# Substitutions in a minibinder against a DUF309 protein

The target was a DUF309 domain-containing protein from Campylobacterales.

Target sequence: MNLQETLNIFIKDLEERRFYDAHEDMEAYWHTIRKTDHPLKNLCKGFINGATAFELIRLERYDAAGRVWKTYEKYLLLLDEDIEAYPLFMKAYNILYSLYQKHQDILK

Starting binder: SSEENSATLAEFARQVRELEQSKEPDLSPPIQALIRAPVGFFVNHVSGMSPEQKAELRDLMARLLAVAEKQDARQ

A model of the two together, with the target as the first chain:
């Protein structure tokens, strides 16, 4: 599956609140690039952690959720309007931001 | 406006340099604040920036990421 197809599935998983599936779907793509110099590998890793934060909240593992959310926010510094599939990354960012707003007490 | 973008970038640059030069900073709260403000500004206002301002923002975001990575490695 290419990056665009992966992001479309990831976005649908997030919209349906299937956070474990979102993690797995992006991780599958990330594994194909993780040992390369692919410029988006760490941004993809960030989004894996962003989805994982909400699965951990569902499991009431709040300290772990906070730690993976910080990792996601760190890798958001790699967002750039010139990257491949930028509009889809932005859609995923906006969904995760809306979820973050609902859990600010936990994610700080 | 171009002046507002320049002032925001100058302040961001100052804060990033300060964090880079700190001998043993606790960066967790300051980094989260810096990440949220510049990322929010970038995603909502980048279209108003000149190519030079965008290049500076990219450089500052990469440098802030480097600071965050060093802190993570110490923990």
């Amino acid at each position: 599956m290419n990056l665009q197809e992966t992001l479309n599935i990831f976005i649908k998983d997030l919209e349906e609140r299937r956070f474990y599936d979102a993690h797995e779907d992006m991780e599958a793509y990330w594994h194909t690039i993780r040992k390369t110099d692919h410029p988006l590998k760490n941004l993809c890793k960030g989004f894996i952690n962003g989805a994982t934060a909400f699965e951990l909240i569902r499991l009431e593992r709040y300290d772990a959720a906070g730690r993976v959310w910080k990792t996601y926010e760190k890798y958001l510094l790699l967002l750039d309007e010139d990257i491949e599939a930028y509009p889809l990354f932005m859609k995923a960012y906006n969904i995760l931001y809306s979820l973050y707003q609902k859990h600010q007490d936990i994610l700080k | 406006s171009s002046e507002e973008n320049s002032a925001t970038l100058a302040e961001f640059a100052r804060q990033v340099r300060e964090l880079e030069q700190s001998k043993e900073p606790d960066l967790s709260p300051p980094i989260q604040a810096l990440i949220r403000a510049p990322v929010g500004f970038f995603v909502n206002h980048v279209s108003g920036m000149s190519p030079e301002q965008k290049a500076e923002l990219r450089d500052l975001m990469a440098r802030l990421l480097a600071v965050a990575e060093k802190q993570d490695a110490r923990q």

All structures and binding effects here are model predictions, not experimental findings.

## 1. D72E

In the starting design, D72 on the binder's helix 3 formed a salt bridge with target K74. The D72E mutant scored far below that design, which remained the current lead. The model could not place the mutant reliably on the target. Glutamate keeps the charge and adds only one methylene, so the known contacts did not explain such a large drop.

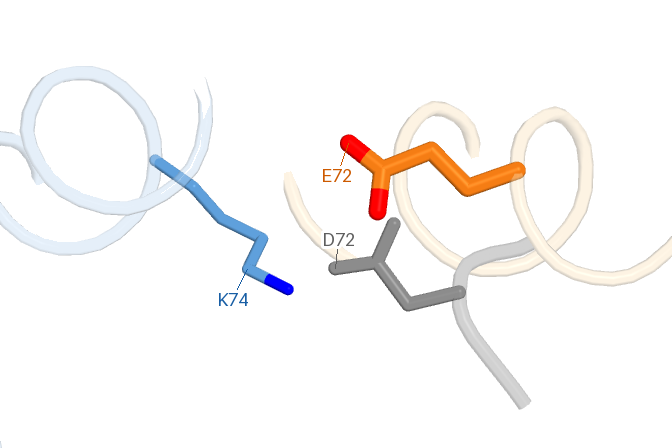
D72E near target K74, with the old side chain in gray, the new one in orange and target residues in blue. Each close-up shows one of several predicted models, with close polar atoms joined by dashes; the text follows the consensus of the predictions, so the two can differ.

## 2. M61K and A66E

Both substitutions were on helix 3, where M61 rested against target L77 and A66 had no consistent partner on the target. Predicted binding was stronger, and this mutant became the current lead.

K61 still lay against L77 and added hydrogen bonds to the backbone of target L77 and L79, while E66 made no lasting contact. The binder also shifted, losing the packing of its R58 against D80 and its L65 against L77. Lysine plausibly suited this spot because its carbon chain can cover a leucine while its amine reaches backbone carbonyls, but neither substitution was tested alone.

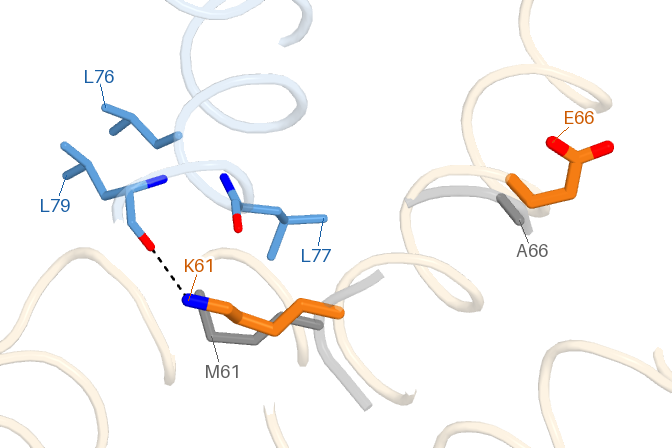
M61K and A66E, shown with target L76, L77 and L79.

## 3. R36K

R36, on helix 2, formed a salt bridge with target E73, leaned on Y97 and Y100, and hydrogen-bonded to Y100 and the K108 backbone. R36K was predicted to stabilize the complex and was carried forward.

K36 kept the salt bridge and hydrogen bonds but lay against E73 and K108 instead of the tyrosines. Binder L65 also regained its contact with L77. The smaller cation may have let the helices settle better in this background, without giving up the polar interactions.

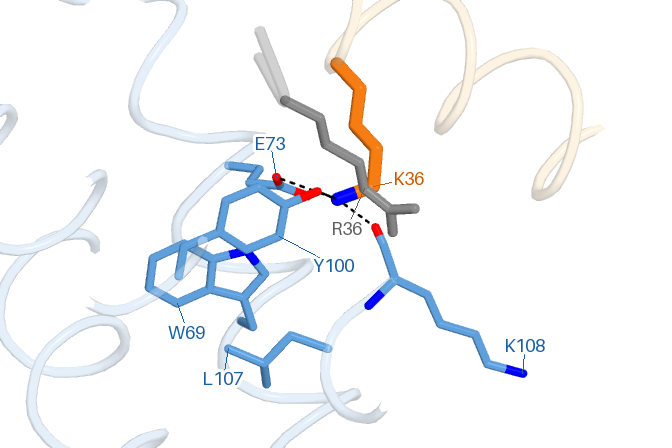
R36K among target W69, E73, Y100, L107 and K108, with the old binder laid onto the new pose.

## 4. R17E

R17 sat on helix 1 and had no regular contact with the target. With R17E, the mutant scored below the current lead and was dropped.

E17 did not engage the target either, yet binder K36 lost its packing and backbone hydrogen bond with target K108. The charge reversal may have acted indirectly, though the contacts did not show how.

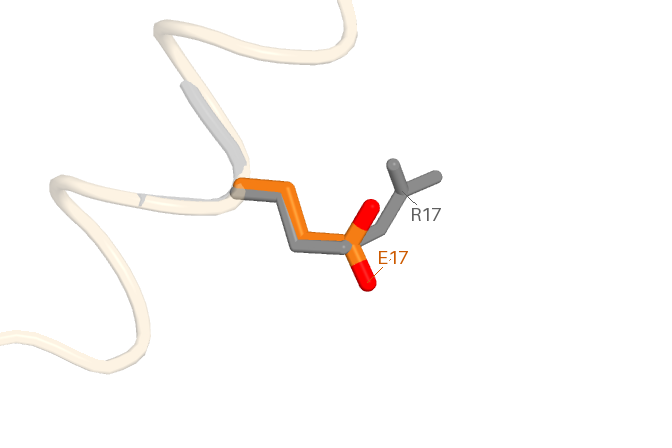
R17E, with no target residue close enough to be drawn.

## 5. K36E and D72E

Binder K36 held target E73, Y100 and K108, while D72 paired with K74. Replacing both with glutamate made predicted binding much weaker, so the current lead stayed.

E36 kept the Y100 hydrogen bond and formed a salt bridge with K108, but it put a negative charge beside E73. E72 lay against K74 and still paired with it. Elsewhere, binder K54 and L65 lost their packing against E81 and L77, respectively. Repulsion from E73 was a reasonable suspect, but D72E had already done badly alone, so the cost of K36E could not be separated out.

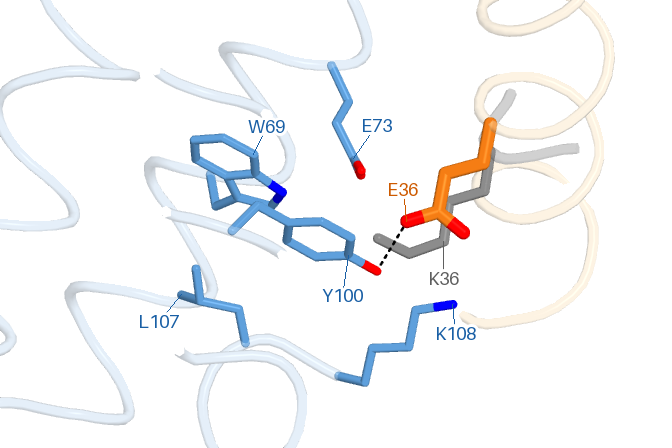
K36E, shown with target W69, E73, Y100, L107 and K108.

## 6. G48R

G48, on helix 2, made no persistent contact with the target. G48R was predicted to destabilize the complex and was not kept.

R48 found no partner, but the binder moved. Its I31 picked up target E73 and L77, and I35 traded L77 for L76, while Q32 and K36 lost their packing against K70 and E73, respectively. Glycine allows backbone angles that other residues disfavor, so replacing it may have changed how the helices sat.

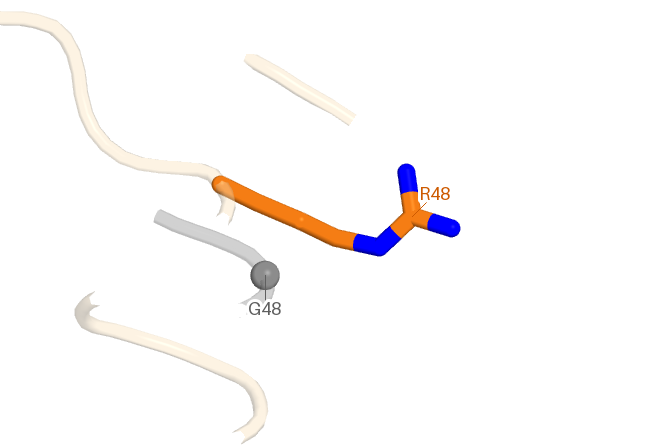
G48R, with no target residue near enough to appear.

## 7. K54D

K54, on helix 3, lay against target E81 and formed a salt bridge with it. The K54D mutant scored far below the current lead and was discarded.

No dependable binding arrangement emerged. The likely problem was electrostatic: aspartate removed a favorable pairing and brought negative charge toward the target's acidic loop of D80, E81 and D82.

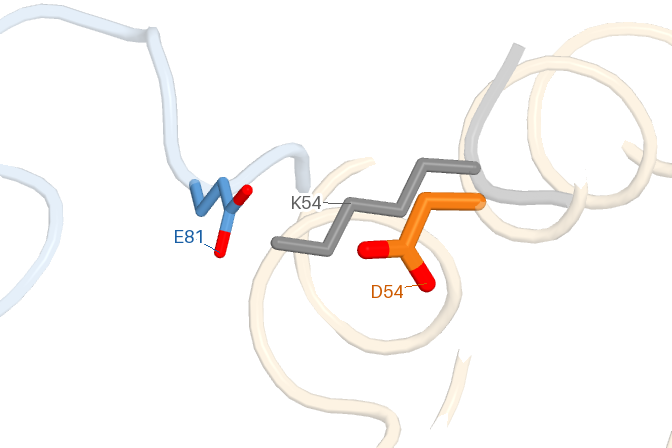
K54D near target E81, with the mutant laid onto the earlier design's pose.

## 8. L65M and A68V

On helix 3, L65 nestled among target K74, Y75, L77 and L78, and A68 touched K74. Predicted binding was far weaker with L65M and A68V together, and neither was kept.

M65 reached only L77, while V68 still touched K74. Binder E69 lost its salt bridge with K74 and its hydrogen bond to Y75. Methionine may have filled the site less well than branched leucine, or the bulkier valine may have crowded K74 away from E69.

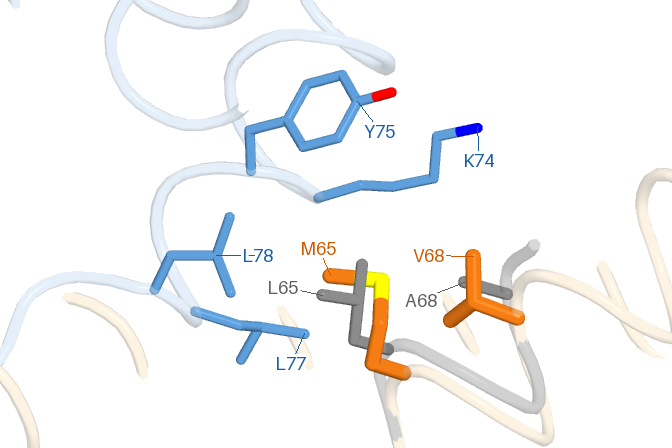
L65M and A68V beside target K74, Y75, L77 and L78.

## 9. A68D

The methyl group of binder A68 sat against target K74. A68D was predicted to destabilize the complex severely, leaving the current lead in place.

The model found no convincing way to dock this mutant. An acid beside a lysine can look attractive, but binder E69 and D72 already paired with K74. Position 68 probably needed a small nonpolar group, a reading consistent with the valine-containing mutant too.

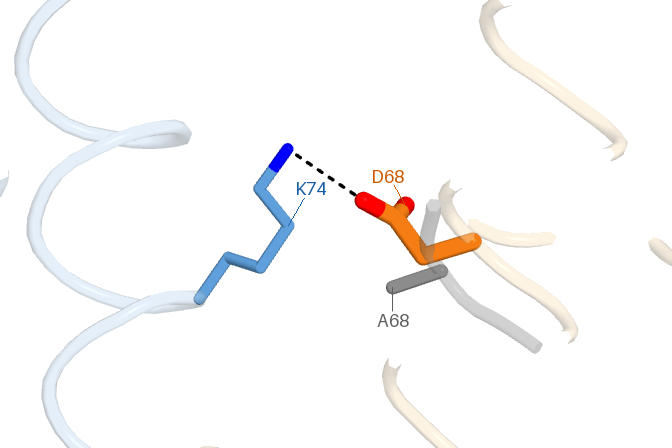
A68D next to target K74.

## 10. L65Y

This substitution put tyrosine in place of the binder leucine that contacted target K74, Y75, L77 and L78. It scored far below the current lead and was set aside.

Its placement on the target was too uncertain to read contacts from. A rigid ring with a polar tip may not have fitted there. Taken with the methionine-containing mutant, this suggested that leucine's shape mattered beyond its hydrophobicity.

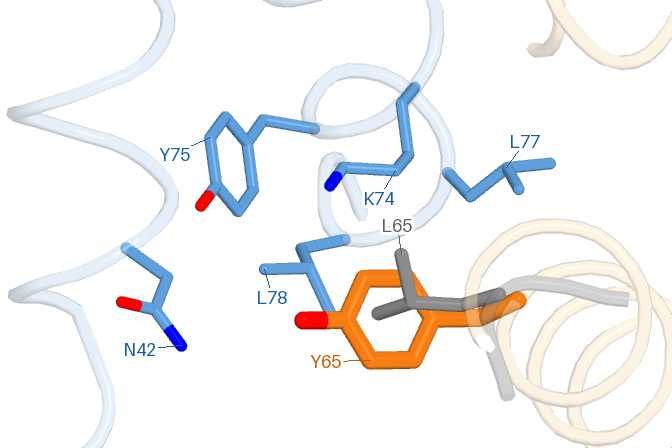
L65Y, shown with target N42, K74, Y75, L77 and L78.

## 11. P38V

P38 lay within helix 2 and had no stable contact with the target. P38V made predicted binding much stronger, and this mutant became the current lead.

V38 rested against target L77. Binder V39 gained contact with L76, and F42 with L79 and D80, although K36 and K54 lost their packing against K108 and E81, respectively. Proline lacks the backbone NH needed for helical hydrogen bonding, so removing it may have helped this stretch of helix sit against the target, in addition to supplying a nonpolar contact.

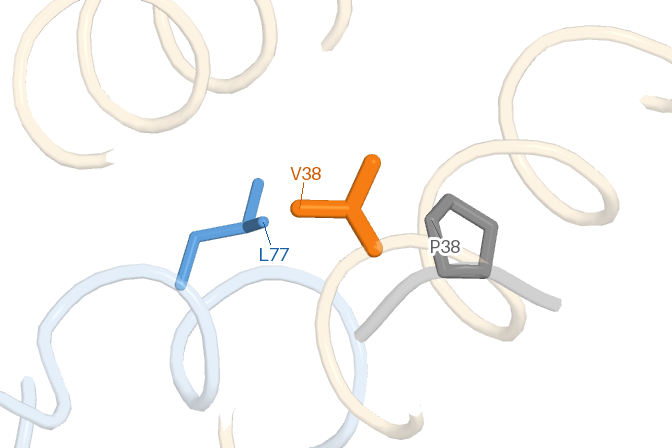
P38V beside target L77.

## 12. F42Y and D72Q

Binder F42 lay against target L79, D80 and Y86, and D72 paired with K74. The mutant carrying F42Y and D72Q scored about level with the current lead, which was retained.

Y42 kept the ring contacts and added hydrogen bonds to Y86 and the E81 backbone. Q72 replaced the salt bridge with a hydrogen bond to K74, and binder L65 lost L77. Gains and losses may have cancelled, or both substitutions may have been neutral. Since glutamine is about as long as glutamate, length alone seemed a poor explanation for the earlier D72E result.

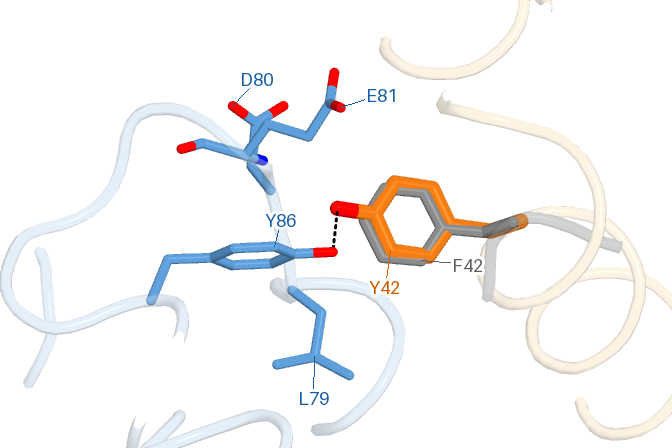
F42Y among target L79, D80, E81 and Y86.

## 13. K61R and L64I

Binder K61 and L64 both touched target L77, and K61 also hydrogen-bonded to the L79 backbone. Predicted binding was essentially unchanged by K61R with L64I, so neither was adopted.

Both new residues kept those interactions, and R61 added a salt bridge with D80. Binder V38 lost its contact with L77 at no evident net cost, hinting that the benefit of P38V went beyond that contact.

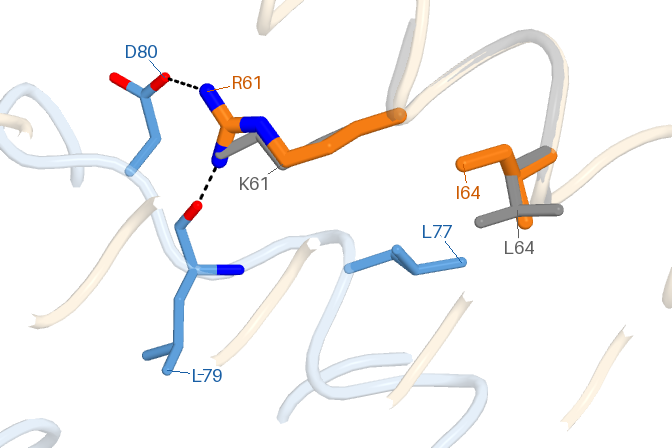
K61R and L64I, shown with target L77, L79 and D80.

## 14. Q32M and V38T

On helix 2, Q32 touched target K70 and hydrogen-bonded to E73, while V38 touched L77. Together, Q32M and V38T were predicted neither to stabilize nor to destabilize the complex appreciably, and the current lead stood.

M32 lay against K70 and E73, perhaps making up for the lost hydrogen bond. T38 still touched L77. Threonine resembles valine in shape and also has a backbone NH, which fitted the idea that removing proline had mattered.

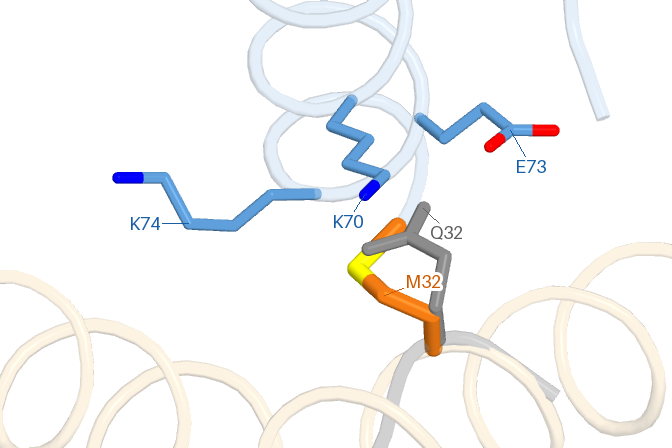
Q32M near target K70, E73 and K74.

## 15. K36R and F42H

Binder K36 paired with target E73 and hydrogen-bonded to Y100 and the K108 backbone, while F42 contacted L79, D80 and Y86. With K36R and F42H, the mutant scored about the same as the current lead and did not replace it.

R36 kept the salt bridge and backbone bond, and leaned on Y100 instead of hydrogen-bonding to it. H42 touched L79 and hydrogen-bonded to Y86 but lost D80, and binder V39 lost L77. Lysine's earlier advantage may have depended on the background, or been masked here by F42H.

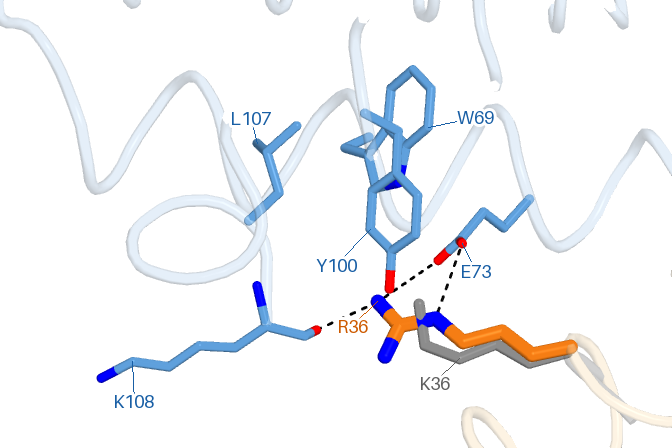
K36R, shown with target W69, E73, Y100, L107 and K108.

## 16. K61R

Here K61, which lay against target L77 and bonded to the L79 backbone, was changed to arginine alone. Predicted binding stayed about the same, and lysine was kept.

R61 preserved both interactions and again paired with D80, while binder R58 gained a salt bridge with E81. The added ion pairs may have done little because exposed charges already interact well with water.

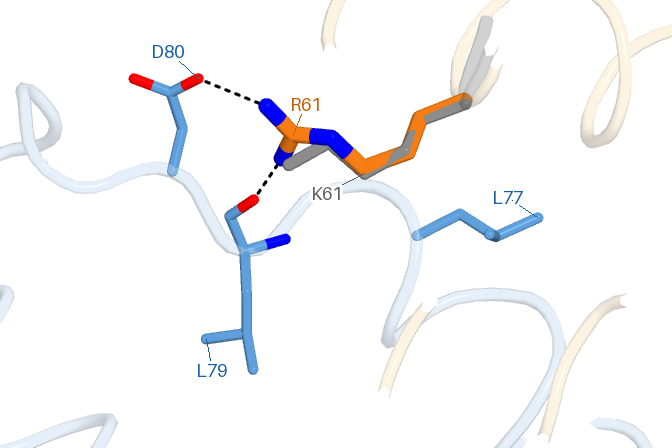
K61R beside target L77, L79 and D80.

## The best design and what the target wants

The best design came from mutant 11 and carried R36K, P38V, M61K and A66E. It scored far above the starting design, with a confidently predicted interface.

Final binder: SSEENSATLAEFARQVRELEQSKEPDLSPPIQALIKAVVGFFVNHVSGMSPEQKAELRDLKARLLEVAEKQDARQ

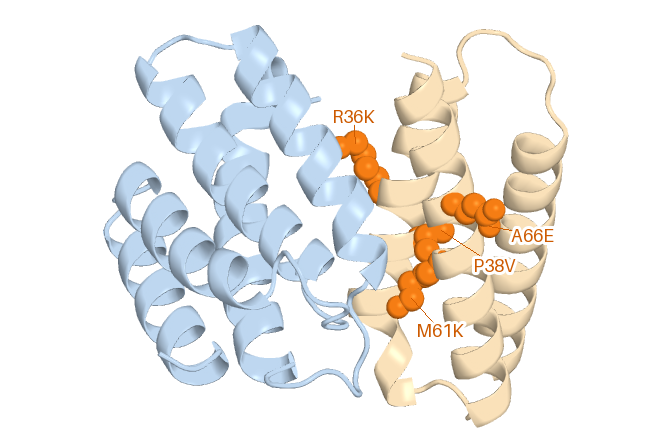
The whole final complex, with the target in pale blue, the binder in pale orange and side chains that differ from the start as orange spheres.

The predictions favored a nonpolar center around target L77, built from binder I35, V38, V39, L64, L65 and the carbon chain of K61. Leucine was preferred at 65, alanine at 68, and a small branched residue over proline at 38. Binder V43 covered target M90 and Y93, while position 42, facing L79 and Y86, appeared to accept several aromatic rings.

Around that center, they favored complementary charges: a cation at binder 36 for target E73, K54 and R58 for the acidic D80–D82 loop, and lysine or arginine at 61 for the L79 backbone. Target K74 was met by binder E69 and D72, with glutamine at 72 tolerated in one paired mutant.

The predictions argued against aspartate at 54 or 68, tyrosine at 65 and glutamate at 72, and less directly against glutamate at 36 and the L65M/A68V pair. R17E and G48R were also unfavorable despite making no steady contact, and extra polar bonds did not by themselves strengthen predicted binding.